User: The target is a bacterial protein containing an alpha-D-phosphohexomutase alpha/beta/alpha domain.

Its sequence: MYEKSLKTAKCWLTSPYDKITQEKVKSLIEKGGEELIESFYKELDFGTGGIRGIMGVGPNRINKYTIGKATQGLANTLISVYEGKDISVAIAYDCRNNSNKLALNVAEVLTANGIKAYLFNSLRPTPELSFAVRELGCKGGVVITASHNPKEYNGFKVYGADGSSNSKPF

The starting minibinder: QPELDLAYLFMLMMYANPEQQKKIKKIVKDFYKKRKKILKEPVDSEEDEDKQLAKLIKLREESYKKMEEVLAEQ

Backbone model:
């Protein structure tokens, strides 16, 4: 487990990861121990509609790279369903540190895939996102939030065209 | 009218490798093709509405089962 985590962490010391990320990863490698292992031993698990975790560097943390990967997955899904035409997504975020920056990263990944992004300019409750998705004709929505989790947490939650995040068929 | 749940599809696609993603995409395309045909059937009574809804629910459940089988083949 330590050797696997160290191997993965070393991959984060080069492009495409930015210099700030590389410096933080180098510091974690020098420190070692549980934090290195916990940050790098696995990827974040996808639950229904998204991911949630502690903010930090590594594949098992919330950062612009793990949020970016989730966003690319959402883009691929939307393109598969709607064949890549007239797709828009509404994006909201909560008051946590870095939620606005992560939300902007979501918008950037979506627009790079040809998906129009409606990024909210202020904090909004989830019911307002559901309403906006329907009113703007969006195919989906995203909220950057960890709800009631401690302040070091953040998350990425997906909403469908009806504004629901948990409409399972079962 | 029943359709595929985006949040669930997103989760399935995030666990799928590229070959599995191609298979899931085909299942999604087939679902919407069949759904369109079912929705074009005449609906002249409450009994017809119930039958249409049952067909759509069955189609969705069959489609999800196929997608889950694709992921189980890893």
């Amino acid at each position: 487990m330590y050797e696997k985590s160290l191997k993965t962490a070393k991959c984060w010391l080069t492009s495409p990861y930015d210099k700030i990320t590389q410096e933080k990863v180098k510091s974690l490698i020098e420190k070692g121990g549980e934090e290195l292992i916990e940050s790098f031993y696995k990827e974040l698990d996808f639950g229904t509609g998204g991911i949630r975790g502690i903010m930090g560097v590594g594949p098992n943390r919330i950062n612009k790279y793990t949020i970016g990967k989730a966003t690319q997955g959402l883009a691929n899904t939307l393109i598969s369903v709607y064949e890549g035409k007239d797709i828009s997504v509404a994006i909201a975020y909560d008051c946590r540190n870095n939620s606005n920056k992560l939300a902007l990263n979501v918008a950037e990944v979506l627009t790079a895939n040809g998906i129009k992004a409606y990024l909210f300019n202020s904090l909004r409750p989830t019911p307002e996102l559901s309403f906006a998705v329907r009113e703007l004709g969006c195919k989906g929505g995203v909220v950057i939030t960890a709800s009631h989790n401690p302040k070091e947490y953040n998350g990425f939650k997906v909403y469908g065209a009806d504004g629901s995040s948990n409409s399972k068929p079962f | 009218q029943p359709e595929l749940d985006l949040a669930y599809l997103f989760m399935l696609m995030m666990y799928a490798n590229p070959e599995q993603q191609k298979k899931i995409k085909k299942i999604v395309k087939d679902f919407y093709k069949k759904r369109k045909k079912i929705l074009k059937e005449p609906v002249d009574s409450e009994e017809d509405e119930d039958k249409q809804l049952a067909k759509l629910i069955k189609l969705r459940e069959e489609s999800y089962k196929k997608m889950e089988e694709v992921l189980a083949e890893q």

Where do they meet?

Reply: The binder's first two helices lie against a target helix running from Lys69 to Val81, the strand carrying Val158, and loops around Phe46 and Phe170. All structures and outcomes here are computed, with no binding measurements behind them.

User: What does D5T+R60K do to the binder's affinity?

Reply: Nothing meaningful is predicted, so the start remains the current lead. In the binder's opening loop, Thr5 touches target Ser167 as aspartate does. In helix 3, Lys60 only grazes target Phe170, where arginine has no stable contact.

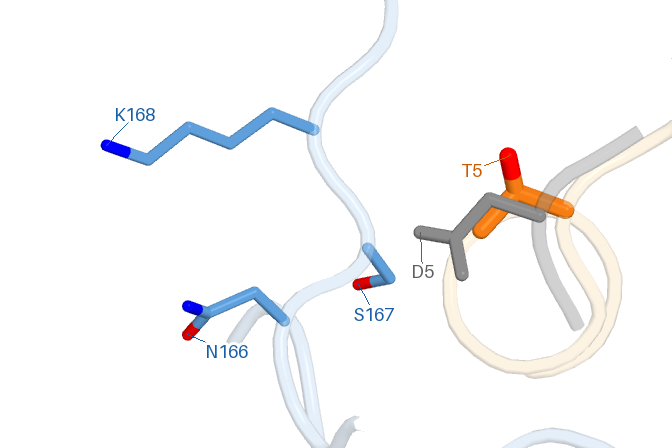
D5T near target Ser167, with the old side chain gray, the new one orange and target residues blue. The close-ups each come from a single predicted structure, whose polar contacts are dashed; the discussion ignores those that don't recur across predictions.

User: Would F10W+M14K help or hurt?

Reply: Hurt, by prediction. In binder helix 1, Phe10 fills a largely hydrophobic patch including target Phe46, Leu74 and Val158, while Met14 meets target Phe46 and Gly73. The variant cannot be placed reliably, so crowding by tryptophan or burial of lysine's charge is only a guess.

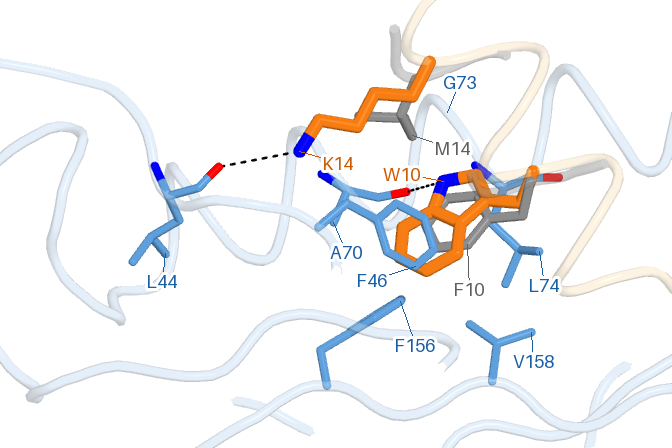
F10W+M14K beside target Phe46, Leu74 and Val158.

User: Would M14R+K25H bind less well than the current lead?

Reply: Yes, less well in the model. Binder Met14 again becomes charged, and helix 2's Lys25, which rests on target Ser80, is replaced too. The new pose is uncertain, and either mutation could be responsible.

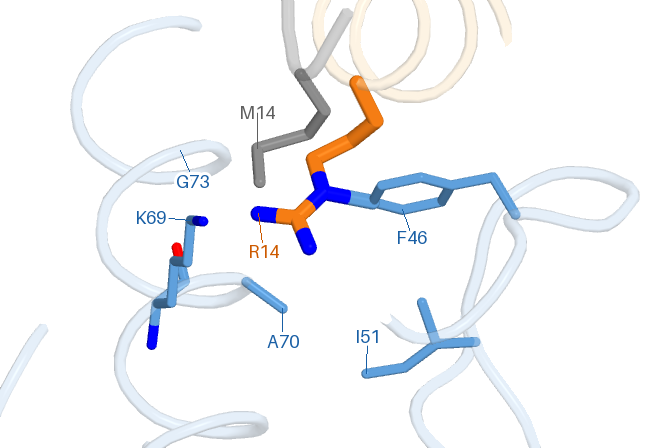
M14R beside target Phe46, Lys69 and Ala70.

User: Is the binder improved by D5N+A7S?

Reply: It appears not; predicted binding holds steady. Binder Asp5 touches target Ser167, and helix 1's Ala7 only brushes target Gly49, Val158 and Ser165. Without a dependable pose, the replacements' contacts are unknown.

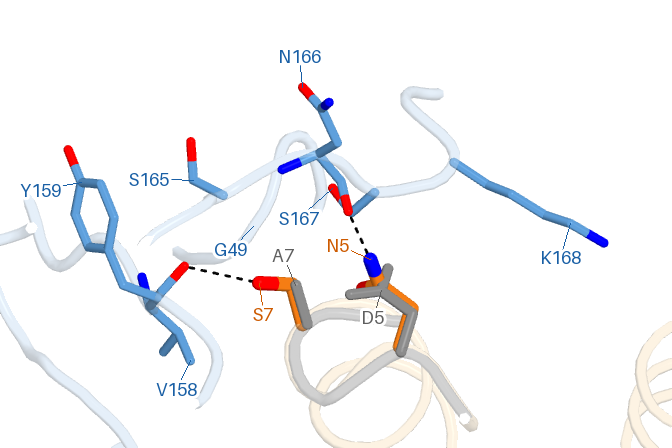
D5N+A7S near target Val158, Ser165 and Ser167.

User: Does binding get worse or better with D5L+Y8E?

Reply: Worse, the model suggests. Besides replacing binder Asp5, this removes helix 1's Tyr8, which leans on target Phe170. Glutamate may be a poor partner for that ring, but the unreliable pose leaves the cause open.

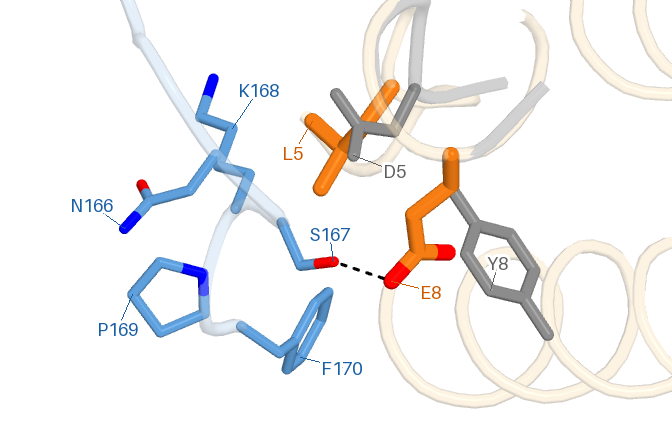
D5L+Y8E near target Ser167 and Phe170.

User: Does the binder bind better with F10V+M11K?

Reply: Yes, far better by prediction, and this becomes the current lead. The pose shifts. Binder Val10 keeps target Phe46, Gly73 and Leu74 but gives up phenylalanine's reach to Phe156 and Val158. The backbones of binder Leu9 and Val10 now hydrogen-bond to target Thr77, and helix 1's position 11 trades target Gly47 for Phe46. A smaller residue 10 may let the helix reseat, though neither mutation is tested alone.

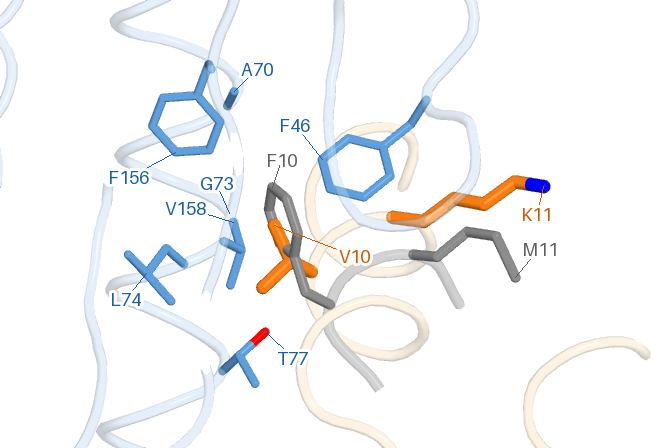
F10V+M11K beside target Phe46, Leu74 and Thr77.

User: What does A7F+K11Q do to affinity?

Reply: Predicted affinity holds steady. Binder Phe7 covers target Gly49, Val158, Ser165 and Asn166, a surface alanine hardly reaches, and Gln11 touches target Phe46 as lysine does. Binder Leu6 loses target Leu74 and Thr77.

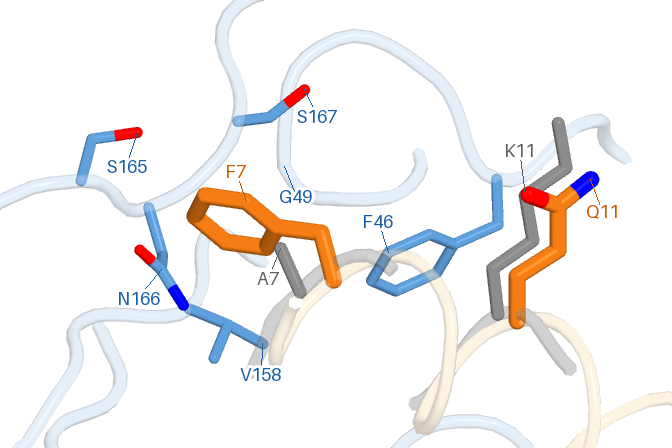
A7F+K11Q near target Phe46, Val158 and Ser165.

User: Would A7F alone help or hurt?

Reply: Help, in the model, making it the current lead. The ring covers the same surface plus target Ser167, apparently outweighing contacts lost by binder Leu6. The previous variant differs only by Gln11, so lysine seems preferable there.

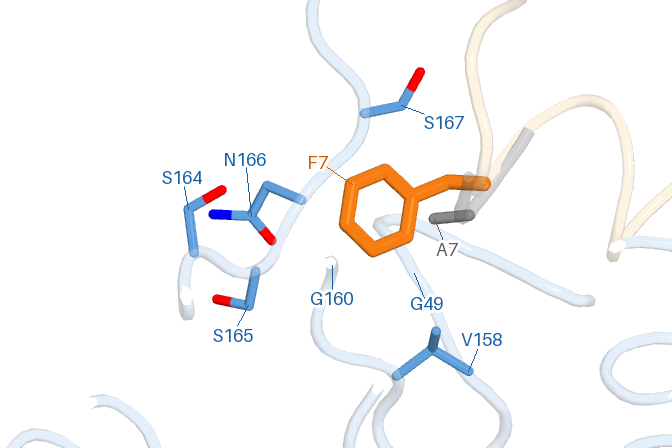
A7F against target Gly49, Val158 and Ser165.

User: Would V10I+Q21V bind less well?

Reply: No, it is predicted to bind better and becomes the current lead. Binder Ile10 extends to target Val158 while keeping its backbone bond to Thr77, perhaps filling space that valine leaves. In helix 2, Val21 replaces a hydrogen bond to target Asn76 with packing. Binder Lys11 also gains a salt bridge to target Asp45. Credit cannot be divided between the mutations.

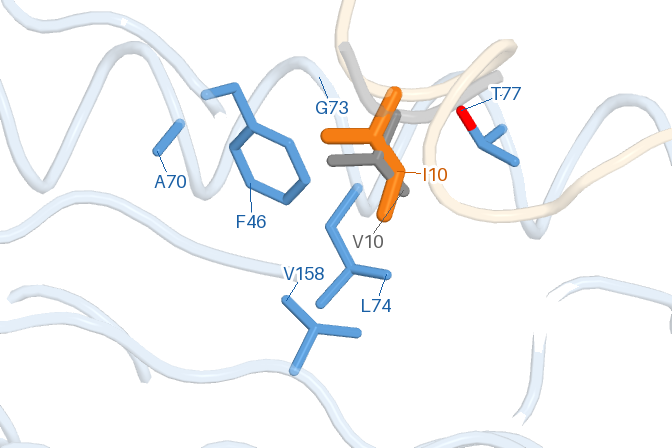
V10I among target Phe46, Leu74, Thr77 and Val158.

User: Is the binder improved by M14V?

Reply: It appears not; the prediction hardly moves. Binder Val14 meets target Phe46, Lys69 and Ala70 just as methionine does, so a shorter hydrophobic side chain seems sufficient.

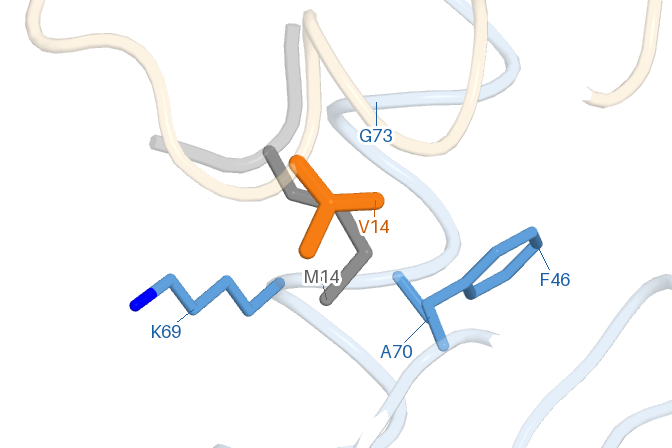
M14V beside target Phe46, Lys69 and Ala70.

User: Does binding get worse or better with E3W+L6H?

Reply: Much worse, by prediction. In the binder's opening loop, residue 3 moves from target Phe170 to Pro169. In helix 1, His6 retains leucine's Phe170 contact and still hydrogen-bonds to target Lys168's backbone. Binder Leu9 loses its bond to target Thr77, but the contacts hardly explain so large a drop.

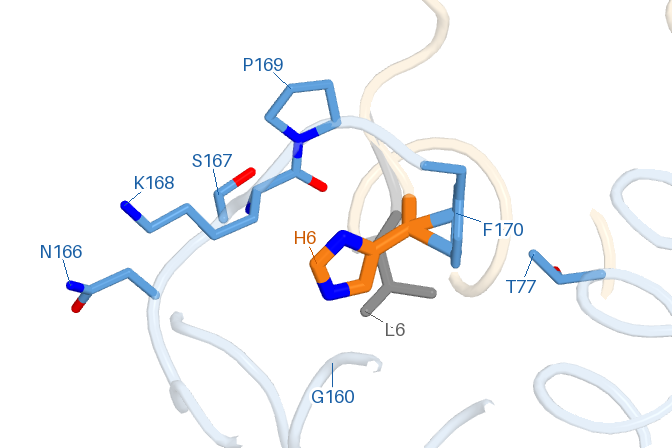
L6H near target Ser167, Lys168 and Phe170.

User: Does it bind better with I10F+M14A?

Reply: No, the computed binding is worse. Binder Phe10 reaches target Phe156 but gives up isoleucine's Phe46 contact and backbone bond to Thr77. Ala14 keeps only target Phe46. The ring may unseat the helix, or alanine may be too small.

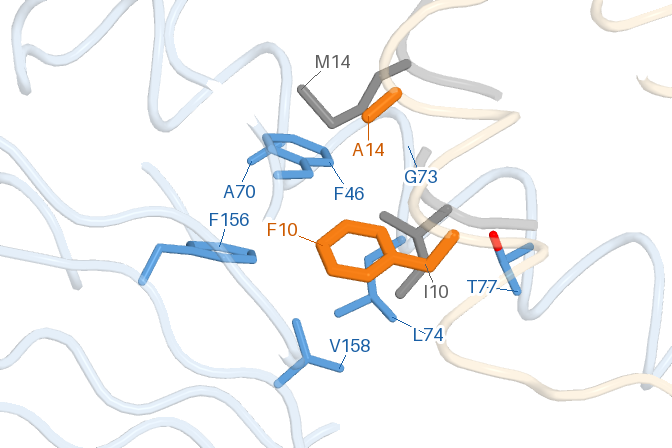
I10F+M14A among target Phe46, Thr77 and Phe156.

User: What does L6M+F7W do to affinity?

Reply: It lowers predicted affinity. Binder Met6 turns toward target Val158 and Gly160, abandoning Phe170 and the backbone bond with Lys168. Trp7 keeps phenylalanine's partners except target Ser167, so its extra bulk adds no reach.

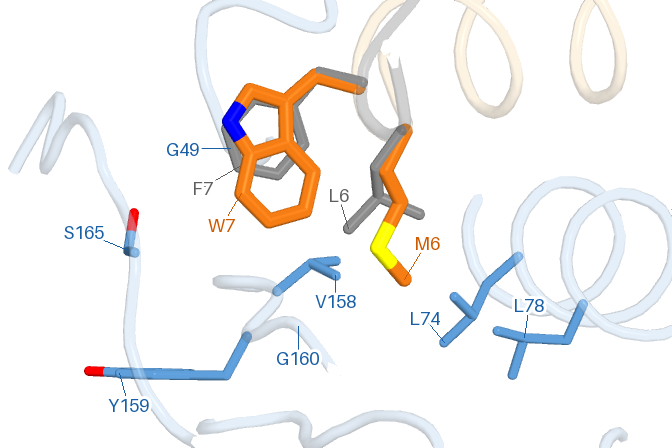
L6M+F7W near target Gly49, Val158 and Gly160.

User: Would F7N+K11W help or hurt?

Reply: Hurt considerably, in the model. Binder Asn7 retains only target Phe46 from the ring's broad footprint. Trp11 cannot form lysine's salt bridge to target Asp45 and only skims Phe46. Both losses plausibly contribute.

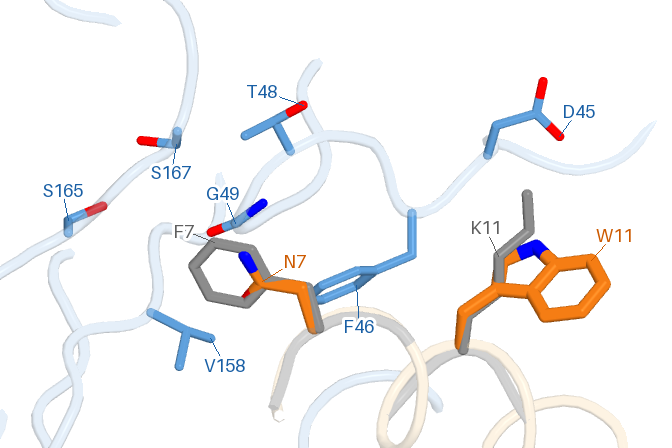
F7N+K11W near target Asp45, Phe46 and Val158.

User: Would L6H+M13N bind less well?

Reply: Yes, much less well by prediction. Binder His6 touches target Val81 and Phe170 but loses the Lys168 bond. Helix 1's Asn13 keeps methionine's contacts with target Gly73 and Asn76 and adds a hydrogen bond to Thr77. Both His6 variants fall sharply, which casts suspicion on histidine without isolating it.

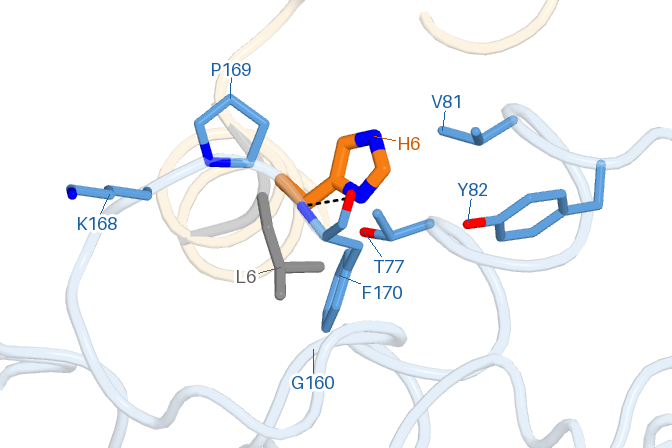
L6H near target Val81, Lys168 and Phe170.

User: Is the binder improved by D5N+L6I?

Reply: It appears not; predicted binding is about level. Binder Ile6 leaves target Phe170 and Lys168 for Thr77. Asn5 hydrogen-bonds to target Lys168's backbone, which aspartate only brushes, possibly compensating.

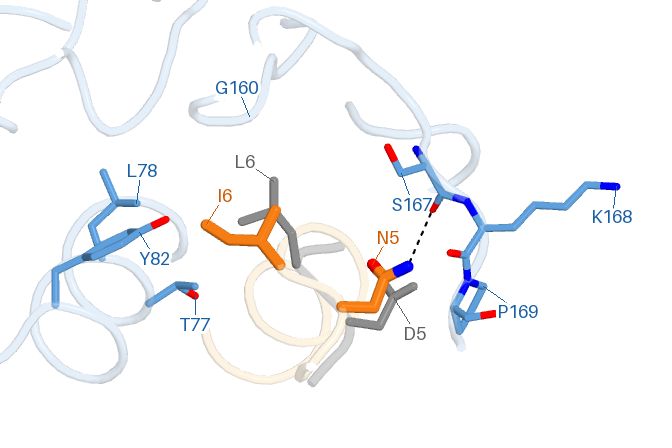
D5N+L6I near target Thr77 and Lys168.

User: Does binding get worse or better with E3G+F7V?

Reply: Better, the model indicates, so this becomes the current lead. Binder Gly3 gives up target Phe170, which binder Leu4 takes over. Val7 keeps only target Phe46 and Thr48. Binder Lys11 swaps its salt bridge for a hydrogen bond to target Phe46's backbone, and Met13's backbone bonds to target Asn76. Smaller side chains may let this end resettle, though neither mutation is isolated.

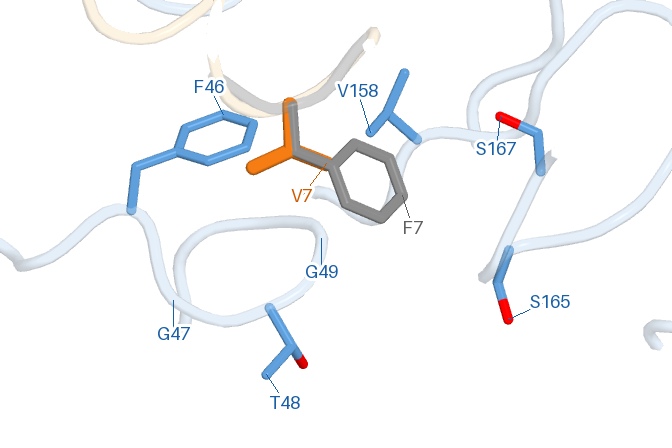
F7V beside target Phe46, Thr48 and Val158.

User: Which design is best overall?

Reply: That last variant, which is E3G+A7V+F10I+M11K+Q21V relative to the start. It is predicted to bind far better than the start, with a confidently modelled interface.

Its sequence: QPGLDLVYLIKLMMYANPEQVKKIKKIVKDFYKKRKKILKEPVDSEEDEDKQLAKLIKLREESYKKMEEVLAEQ

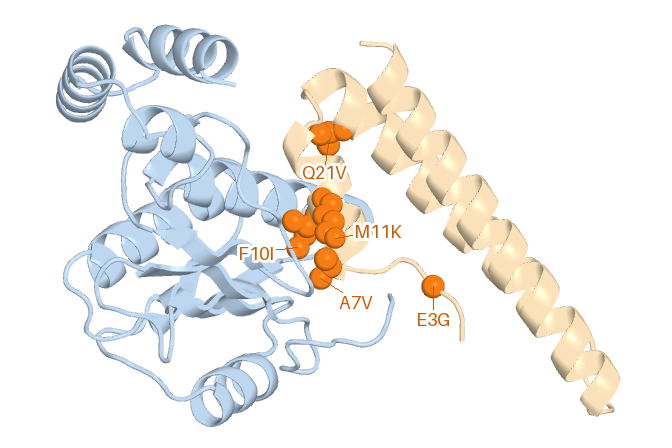
The final complex, with the target pale blue, the binder pale orange and side chains that differ from the start as orange spheres.

User: What does this target want from a binder?

Reply: The predictions favor a helix presenting moderately sized hydrophobic side chains around target Phe46. On the binder, that means isoleucine or valine at 10, valine or phenylalanine at 7, and methionine or valine at 14. Lysine is favored at 11, and leucine or isoleucine at 6.

In the final model, the backbones of binder residues 9, 10 and 13 hydrogen-bond to target Thr77 or Asn76. Binder Leu4, Leu6 and Leu9 gather around target Phe170, while helix 2 rests on target Asn76 and Ser80.

The predictions argue against aromatic rings at binder position 10, histidine at 6, asparagine or tryptophan at 7, tryptophan at 11 and positive charge at 14, although each of those warnings rests on paired mutations.